Antibody Fv mutants against Immunity protein 50

The target is Immunity protein 50 of a polymorphic toxin system, from Pseudomonadota.

Target sequence: MTLHFLDFDYSEDEEGTGTWDAMASVPTDRLPELLAEITALLDWAHTEFGALRGPVETGGLWDYDLQCERDGLPLLALGFDIHERQIHPRPQSQPQAWVTLTLSLSGGPAFAAAFVDRFGAT

Starting Fv, with heavy (HC) and light (LC) chains each numbered sequentially: VH: QVQLVQSGAEVKKPGASVKVSCKASGYTFTNYLSHWVRQAPGQGLEWMGRIDLEVPDTKYAPRLQDRVTMTRDTSTSTVYMELSSLRSEDTAVYYCARKLNPEQEYWGQGTTVTVSS VL: DVVMTQSPLSLPVTLGQPASISCKSSQSLLRRFGKTKLNWFQQRPGQSPRRLIYEVSNRDSGVPDRFSGSGSGTDFTLKISRVEAEDVGVYYCMQGTYAPATFGQGTRLEIK

Backbone model:
Amino acid sequence: MTLHFLDFDYSEDEEGTGTWDAMASVPTDRLPELLAEITALLDWAHTEFGALRGPVETGGLWDYDLQCERDGLPLLALGFDIHERQIHPRPQSQPQAWVTLTLSLSGGPAFAAAFVDRFGAT
Amino acid sequence: QVQLVQSGAEVKKPGASVKVSCKASGYTFTNYLSHWVRQAPGQGLEWMGRIDLEVPDTKYAPRLQDRVTMTRDTSTSTVYMELSSLRSEDTAVYYCARKLNPEQEYWGQGTTVTVSS
Amino acid sequence: DVVMTQSPLSLPVTLGQPASISCKSSQSLLRRFGKTKLNWFQQRPGQSPRRLIYEVSNRDSGVPDRFSGSGSGTDFTLKISRVEAEDVGVYYCMQGTYAPATFGQGTRLEIK
């Protein structure tokens, strides 16, 4: 799958736990496209690994953190609703404003291998 | 009691290879990582790499990546580190280390490798 | 690679007095996920290294409570509340948060 907005920086600890960090800033009229890309990624991760989502130190296979920054508003944490297969809450902003989404993922070797297979090099 | 026992000292010529073994005793195979660290005479510690004993996966220090290979034999609870194209600066004590659980990490006794012409 | 810088490199201490060793990383070891993998090791003369502290502040099994670790981000400290004769040796910090794992240069602790 080709990502159009997200460009991940990858790092790995000595135990093989990886972290993928991406940030994308878009005008409000491009936000639906950015959210669709993030939705596709998180839907894939939940389909493949969802039962074991959580901190790696407590036995989880992967985890994520999604934050939304809008000019003049408090930082908004977003999540993927597995039943609706959508991101909630849906961020709202003024026309012509910019919206920044920050997505961080973590995962062990199994998640890392699947991520590379699905999205290519990190 | 848990012990990591390494193979004996080696004397090698430049350009040769060395393979050091590290055998765990006092417990059965675990799925924790095994690390290799070396220490040149009078110097500090240098991480060489690690191997995952459960999902065979390796990570090597970039400076050594083209010369080092780590392997395992789960039937004997033994890990191996092979360093090729030896140089005089590879003269060092080579240690293996394993983490049994978060609060217990064990180190082998060290294996002296001397590279001299 | 993350560079780990220790100070002091030589630490003479009077028996029974406290000792403190600083370790600084070239980049923050704070992670959004997981633990900061900053460890402290002791190497007594002629012996293999022994881990004392893992994940900044947790003592390994069997490590005396006079050893403590603290810090966050780029700045970390190992403290010995009362130095004993058996504490002579070289102390290393190591970061495992970002592969490759990297060690500080070592701090030689001696009784003066």
């Amino acid at each position: 799958m080709t990502l159009h907005f997200l460009d991940f920086d990858y790092s790995e600890d000595e135990e093989g736990t990886g972290t993928w960090d991406a940030m994308a800033s878009v005008p409000t009229d491009r936000l639906p496209e950015l959210l669709a890309e993030i939705t596709a990624l998180l839907d894939w991760a939940h389909t493949e690994f969802g039962a074991l989502r959580g901190p790696v130190e407590t036995g989880g296979l992967w985890d994520y953190d999604l934050q939304c920054e809008r000019d003049g508003l408090p930082l908004l944490a977003l999540g993927f609703d597995i039943h609706e297969r959508q991101i909630h809450p849906r961020p709202q902003s003024q026309p012509q404003a910019w919206v920044t989404l920050t997505l961080s993922l973590s995962g062990g070797p199994a998640f890392a291998a699947a991520f590379v297979d699905r999205f290519g090099a990190t | 009691q848990v012990q990591l026992v390494q193979s004996g000292a080696e004397v090698k010529k430049p350009g040769a290879s060395v393979k050091v073994s590290c055998k765990a005793s006092g417990y059965t195979f675990t799925n924790y990582l095994s690390h290799w660290v070396r220490q040149a005479p009078g110097q500090g510690l240098e991480w060489m790499g690690r191997i995952d004993l459960e999902v065979p996966d390796t990570k090597y220090a970039p400076r050594l990546q083209d010369r080092v290979t780590m392997t395992r034999d789960t039937s004997t609870s033994t890990v191996y580190m092979e360093l090729s194209s030896l140089r005089s600066e590879d003269t060092a004590v080579y240690y293996c280390a394993r983490k049994l659980n978060p609060e217990q990490e064990y180190w082998g006794q060290g294996t002296t490798v001397t590279v001299s012409s | 690679d993350v560079v780990m810088t220790q100070s002091p490199l030589s630490l003479p201490v009077t028996l029974g007095q406290p000792a403190s060793i600083s370790c600084k990383s070239s980049q923050s070891l704070l992670r959004r996920f997981g633990k900061t993998k900053l460890n402290w090791f002791q190497q007594r003369p002629g012996q293999s290294p022994r881990r004392l502290i893992y994940e900044v502040s947790n003592r390994d099994s069997g490590v005396p409570d006079r050893f403590s670790g603290s810090g966050s981000g780029t700045d970390f400290t190992l403290k010995i509340s009362r130095v004993e004769a058996e504490d002579v040796g070289v102390y290393y910090c190591m970061q495992g948060t970002y592969a490759p794992a990297t060690f500080g240069q070592g701090t030689r602790l001696e009784i003066k």

Nothing here is measured: every structure and outcome is a computational prediction.

1. What happens when LC Phe33 goes to Tyr, LC Lys35 to Leu and LC Ala99 to Val? The mutant scores below its parent, the starting design, which is kept. In the parent's CDR-L1, Phe33 lies across target strand residues 63–65 and 104–106, and Lys35 rests against target Glu57. Ala99, in CDR-L3, shares a backbone hydrogen bond with target Glu12. The mutant cannot be placed reliably, so which contact suffers is unclear.

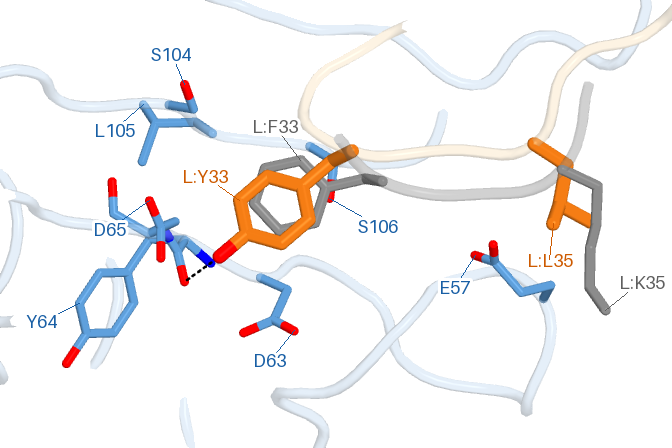
LC Phe33 to Tyr and Lys35 to Leu near target Glu57, Asp63 and Tyr64, with old side chains gray, new ones orange and target residues blue. The close-ups each come from a single predicted structure, whose polar contacts are dashed; the discussion ignores those that don't recur across predictions.

2. How do LC Arg31 to Asn and Arg32 to Ser fare in CDR-L1? This mutant scores far above the parent and takes its place. Salt bridges to target Asp13 and Asp65 disappear, and a hydrogen bond to target Thr19 fades to a slight contact. Ser32 now hydrogen-bonds to target Asp21, while LC Phe33 trades target Asp65 for Thr19. Shorter side chains may let the loop settle better against the strands, though neither mutation is tested alone.

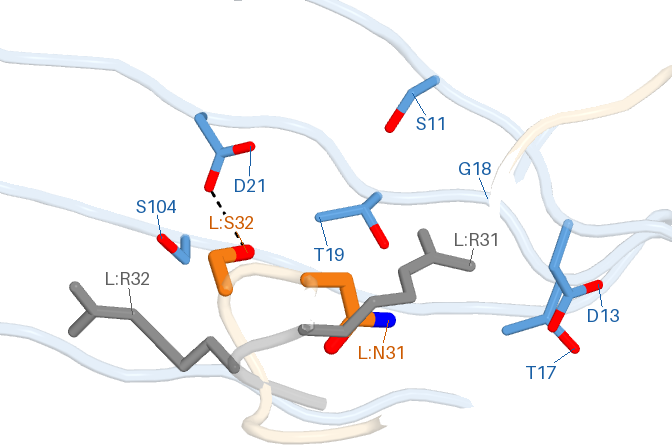
LC Arg31 to Asn and Arg32 to Ser near target Asp13, Thr19 and Asp21.

3. What follows from HC Arg50 to Asp with LC Gly96 to Met? The pair is predicted to be very harmful. In the parent, Arg50 of CDR-H2 forms a salt bridge with target Glu12, and Gly96 of CDR-L3 bonds backbone to backbone with target Glu14. No dependable complex emerges for the mutant. Aspartate could repel Glu12, and methionine could crowd the closely approaching backbones.

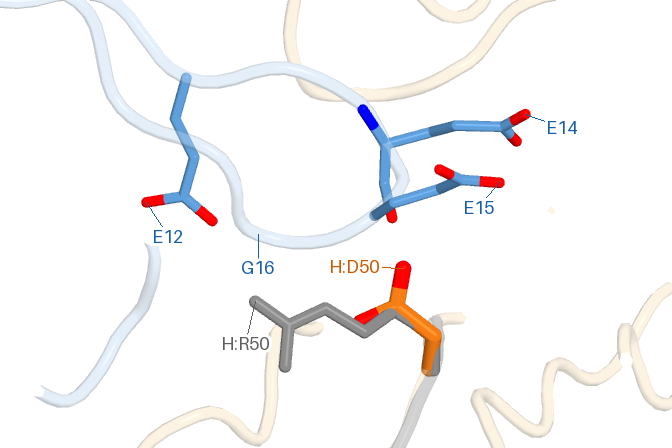
HC Arg50 to Asp, overlaid on the parent's pose, near target Glu12, Glu14 and Glu15.

4. Where does a mutant with LC Ser32 to Thr, Phe33 to Tyr and Gly96 to Phe stand? It scores far below the parent, and its position on the target is uncertain. Each mutation adds bulk at a contact: a methyl by target Asp21, a hydroxyl at the strand surface and a whole ring by target Glu14. Crowding is plausible at any of them.

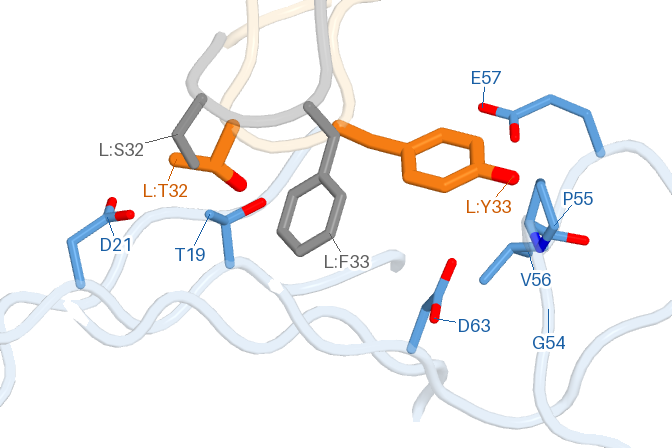
LC Ser32 to Thr and Phe33 to Tyr, overlaid on the parent's pose, near target Thr19, Asp21 and Asp63.

5. What is the effect of LC Lys37 to Arg with LC Gly96 to Asn? Together they are predicted to be very harmful. The parent's Lys37, in CDR-L1, forms salt bridges with target Asp13 and Glu15. Arginine preserves that charge, yet the mutant finds no convincing placement. Either its larger head or the loss of glycine may spoil the fit.

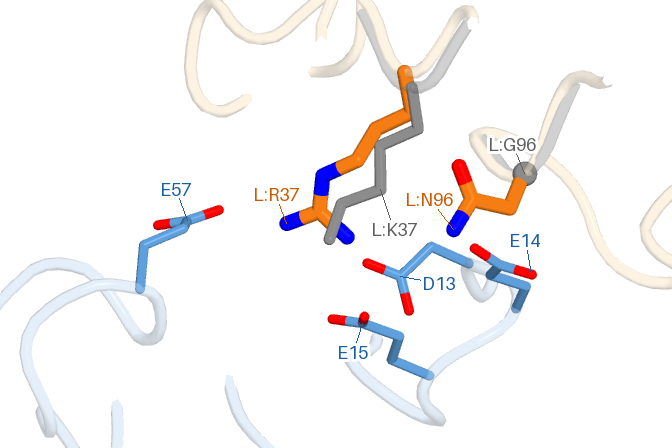
LC Lys37 to Arg and Gly96 to Asn, overlaid on the parent's pose, near target Asp13, Glu14 and Glu15.

6. How does HC Lys99 to Arg with LC Ser32 to Gln compare? The result scores far below the parent. In CDR-H3, Arg99 keeps lysine's salt bridge to target Glu15 and adds another to Glu14. Gln32 leans on target Ser104, giving up serine's hydrogen bond to Asp21. That loss may matter, or arginine may fit poorly; an extra salt bridge does not guarantee a better design.

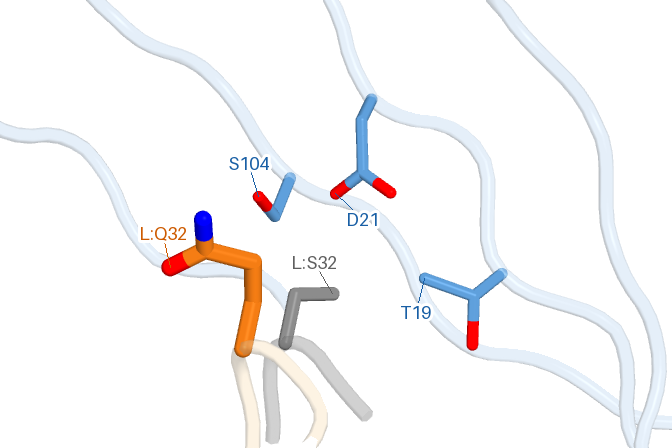
LC Ser32 to Gln near target Thr19, Asp21 and Ser104.

7. What comes of HC Asp52 to Tyr, HC Val55 to Ile and LC Asn31 to Asp? They are predicted to be harmless, scoring about level with the parent, which stays. Two CDR-H2 positions that lacked steady contacts now reach the target: Tyr52 hydrogen-bonds to the Glu15 backbone, and Ile55 meets Pro109. Asp31 loses asparagine's faint contact with target Thr19. The added contacts bring no net advantage in this combination.

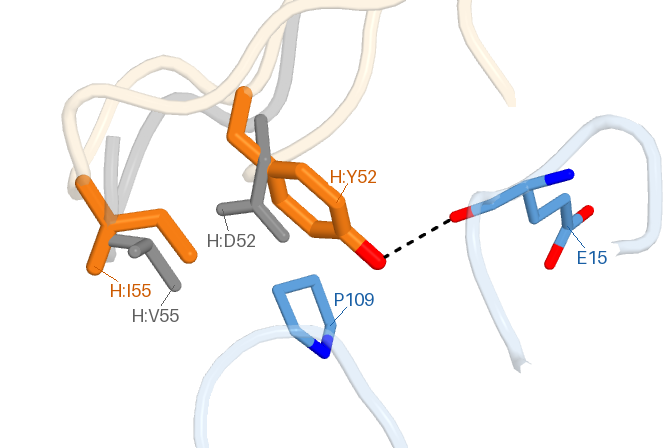
HC Asp52 to Tyr and Val55 to Ile near target Glu15 and Pro109.

8. What if LC Asn31 goes to Leu and LC Gly96 to Asn? The mutant scores far below the parent, with no trustworthy arrangement on the target. Asn31 only grazes target Thr19, whereas Gly96 holds the backbone of target Glu14. Suspicion falls more on the glycine replacement, shared with mutant 5, though leucine could contribute.

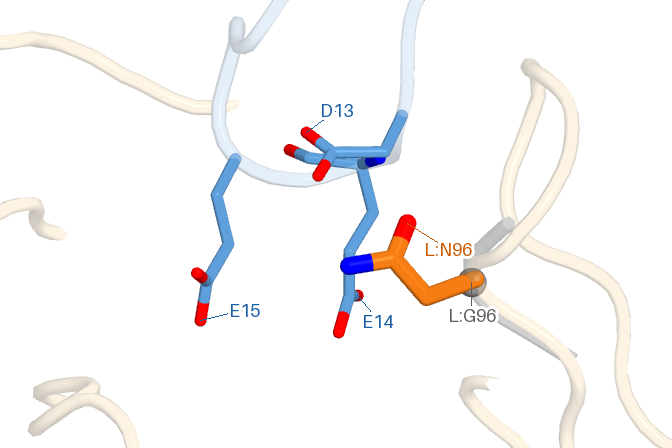
LC Gly96 to Asn, overlaid on the parent's pose, near target Asp13, Glu14 and Glu15.

9. How do HC Arg50 to His, LC Ser32 to Glu and LC Glu55 to Asp turn out? The set is predicted to be very harmful, and the complex is left unresolved. A shorter, mostly neutral histidine probably cannot replace the salt bridge to target Glu12. Glu32 would bring negative charge toward target Asp21, while Asp55, in CDR-L2, retains a charge that already sits close to acidic target Glu57.

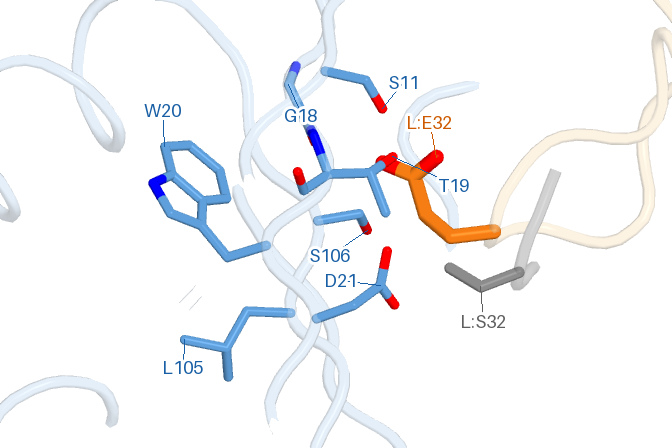
LC Ser32 to Glu, overlaid on the parent's pose, near target Thr19, Asp21 and Ser106.

10. What do LC Phe33 to Met and LC Ala101 to Val do? The mutant scores about the same as the parent and is not carried forward. Met33 covers much of phenylalanine's patch but misses target Thr19 and Leu105. Val101, in CDR-L3, presses on target Glu14, which alanine only brushed. Elsewhere, LC Lys37 loses its salt bridges, while HC His35 and LC Ser32 gain hydrogen bonds. Gains and losses may cancel.

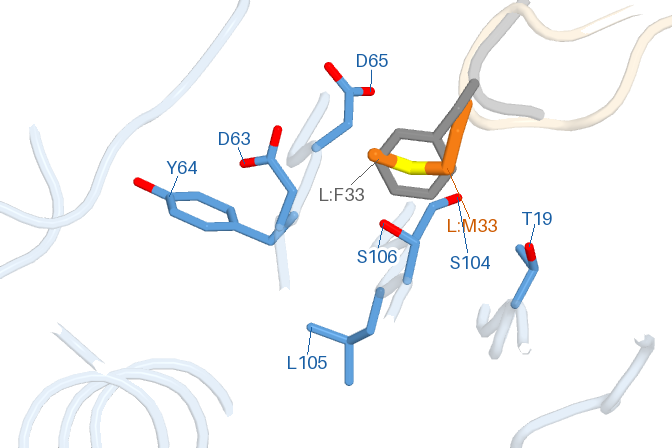
LC Phe33 to Met near target Asp63, Tyr64, Ser104 and Ser106.

11. Where do LC Ser32 to Leu, Met94 to Tyr and Thr97 to His leave the design? It scores far below the parent. In CDR-L3, Tyr94 turns a marginal contact with target Glu14 into packing and a hydrogen bond, and position 97 stays peripheral. However, Leu32 cannot hydrogen-bond to target Asp21, LC Phe33 shifts from target Thr19 back to Asp65, and LC Lys37 loses its salt bridge to target Glu15. This suggests a less favorably seated CDR-L1.

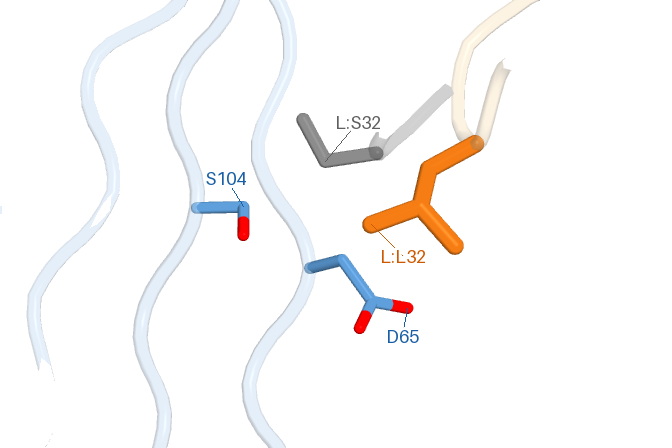
LC Ser32 to Leu near target Asp65 and Ser104, with the parent overlaid on the mutant's pose.

12. What results from HC Arg50 to Glu, HC Lys59 to Tyr and LC Ala99 to Val? This combination is predicted to be very harmful. All three parent residues engage target Glu12: Arg50 by a salt bridge, its CDR-H2 neighbor Lys59 by packing, and Ala99 through the backbone. The new contacts cannot be read reliably, but removing two positive charges and adding a negative one probably suits this glutamate badly.

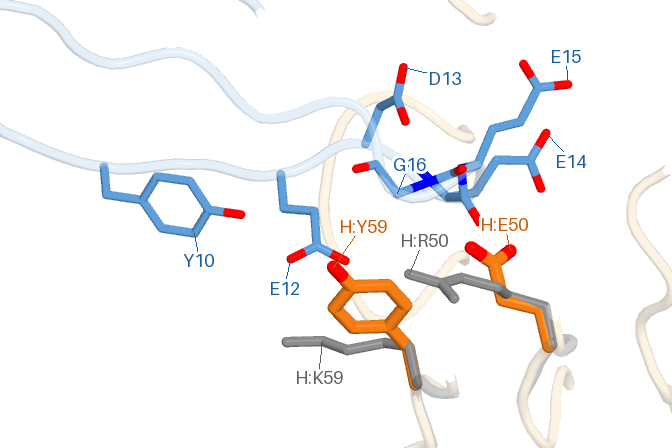
HC Arg50 to Glu and Lys59 to Tyr, overlaid on the parent's pose, near target Tyr10, Glu12 and Glu14.

13. How does the design respond to HC Leu33 to His, HC Val55 to Tyr and LC Gly96 to Arg? It scores far below the parent and has no well-defined docking. In the parent, Leu33 of CDR-H1 rests against target Glu15, and Val55 has no steady partner. Arginine's charge should suit target Glu14, so lack of room at position 96 is a plausible problem, although the HC mutations may share the blame.

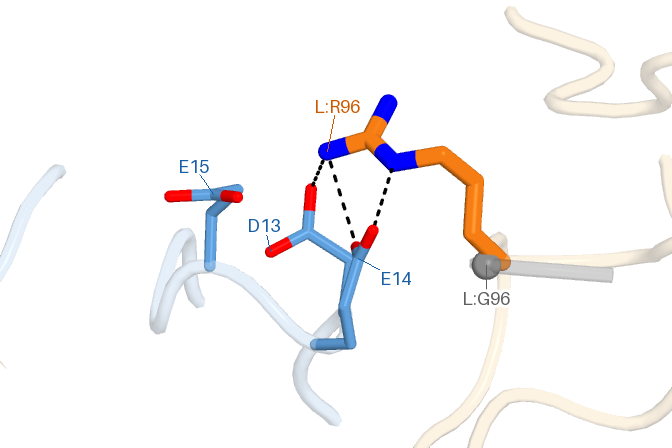
LC Gly96 to Arg near target Asp13, Glu14 and Glu15.

14. What about HC Arg50 to Gln, LC Asn39 to Gln and LC Thr97 to His? These are predicted to be very harmful, leaving the mutant's orientation in doubt. Asn39 and Thr97 only skim the target's Glu12–Glu14 stretch. Neutral Gln50 cannot form a salt bridge with Glu12, a likely cost, though the larger LC side chains might also interfere.

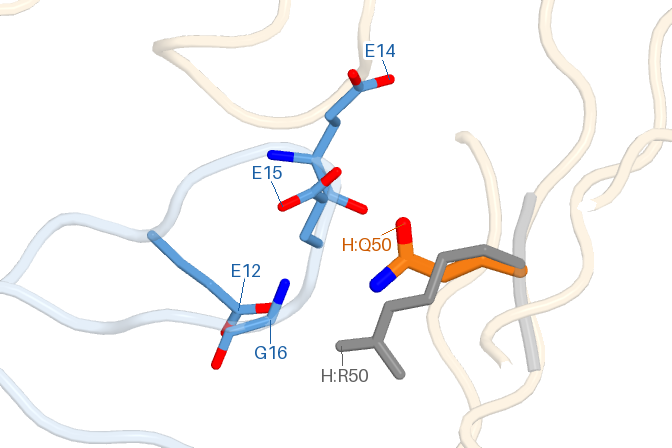
HC Arg50 to Gln, overlaid on the parent's pose, near target Glu12, Glu14 and Glu15.

15. How do LC Tyr98 to His and Ala99 to Val fare in CDR-L3? The mutant scores far below the parent. Tyrosine's packing against target Ser11 gives way to a glancing contact with Glu12. Val99 meets target Asp13 but loses the backbone bond to Glu12. HC His35 gains a hydrogen bond to target Glu14, while HC Asp57 comes near the like-charged Glu12. The loop's backbone pairing seems easily disturbed.

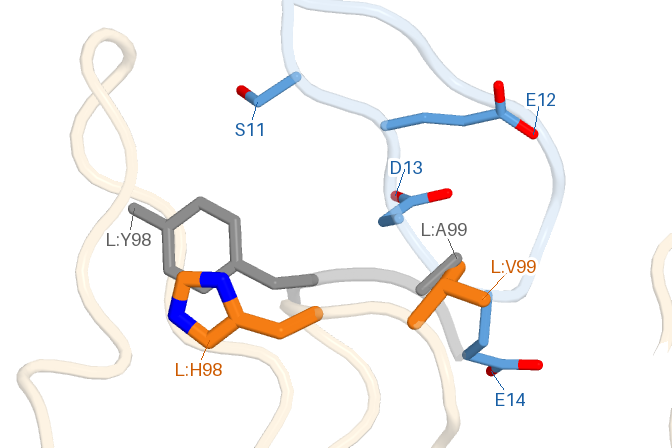
LC Tyr98 to His and Ala99 to Val near target Ser11, Glu12 and Asp13.

16. What happens with LC Asn31 to Tyr, Ser32 to Tyr and Ala99 to Lys? The trio is predicted to be very harmful, and no clear binding geometry appears. Two large rings replace small residues beside target Thr19 and Asp21, and a long lysine sits where the backbone pairs with target Glu12. Excess bulk at either site could explain it.

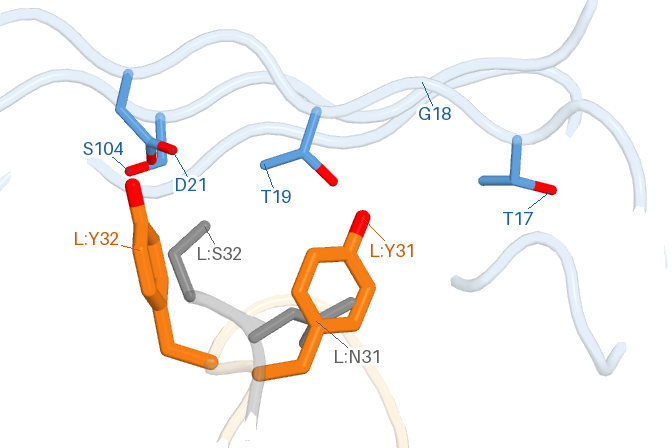
LC Asn31 to Tyr and Ser32 to Tyr, overlaid on the parent's pose, near target Thr19, Asp21 and Ser104.

17. What follows from HC Leu33 to Val, His35 to Lys and Lys59 to His? The set is predicted to be helpful, and the mutant replaces the parent. In CDR-H1, Val33 keeps the contact with target Glu15, and Lys35 forms a salt bridge with target Glu14, where histidine merely packed. His59 adds a hydrogen bond to its position's packing on target Glu12. Framework HC Trp47 now meets Glu14, although HC Asp57 nears the like-charged Glu12. Better pairing with these glutamates probably explains the gain, which cannot be assigned to one mutation.

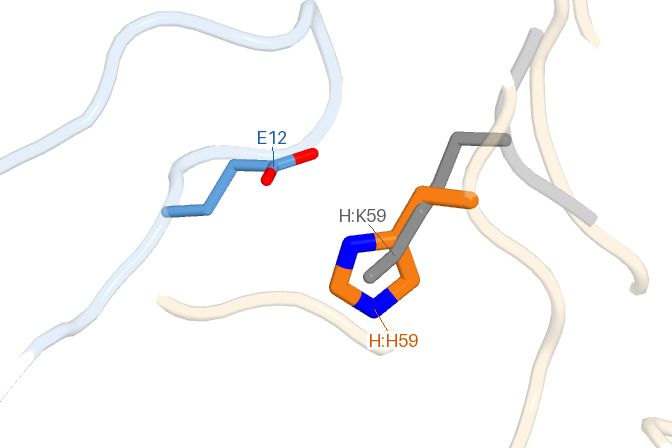
HC Lys59 to His beside target Glu12.

Mutant 17 is the best overall and scores far above the start, with a confidently predicted interface. It carries LC Asn31 and Ser32 together with HC Val33, Lys35 and His59.

Final sequence: VH: QVQLVQSGAEVKKPGASVKVSCKASGYTFTNYVSKWVRQAPGQGLEWMGRIDLEVPDTHYAPRLQDRVTMTRDTSTSTVYMELSSLRSEDTAVYYCARKLNPEQEYWGQGTTVTVSS VL: DVVMTQSPLSLPVTLGQPASISCKSSQSLLNSFGKTKLNWFQQRPGQSPRRLIYEVSNRDSGVPDRFSGSGSGTDFTLKISRVEAEDVGVYYCMQGTYAPATFGQGTRLEIK

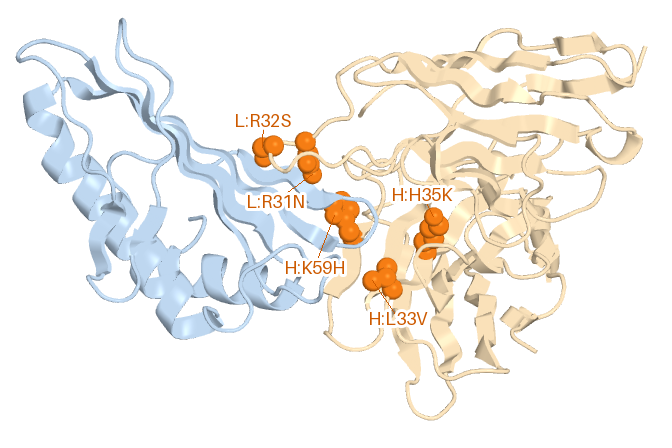
The whole final complex, with the target pale blue, the binder pale orange and side chains that differ from the start as orange spheres.

What does this target want from a binder? The predictions favor positive charges around its acidic Glu12–Glu15 stretch: HC Arg50 for Glu12, LC Lys37 for Asp13, HC Lys35 for Glu14 and HC Lys99 for Glu15, supported by HC His59 and Val33. They favor tiny residues, LC Gly96 and Ala99, where the backbones pair, with LC Tyr98 against target Ser11. On the neighboring strands, they favor a small hydrogen-bonding LC Ser32 facing target Asp21, a compact polar residue at LC 31, and a hydrophobic side chain at LC 33, either Phe or possibly Met.

The predictions argue against replacing HC Arg50 or enlarging LC Gly96, Ala99 or Ser32. Every mutant that does so scores below its parent, although always with other mutations present. Even on this acidic surface, they favor positive charge only where the side chain fits.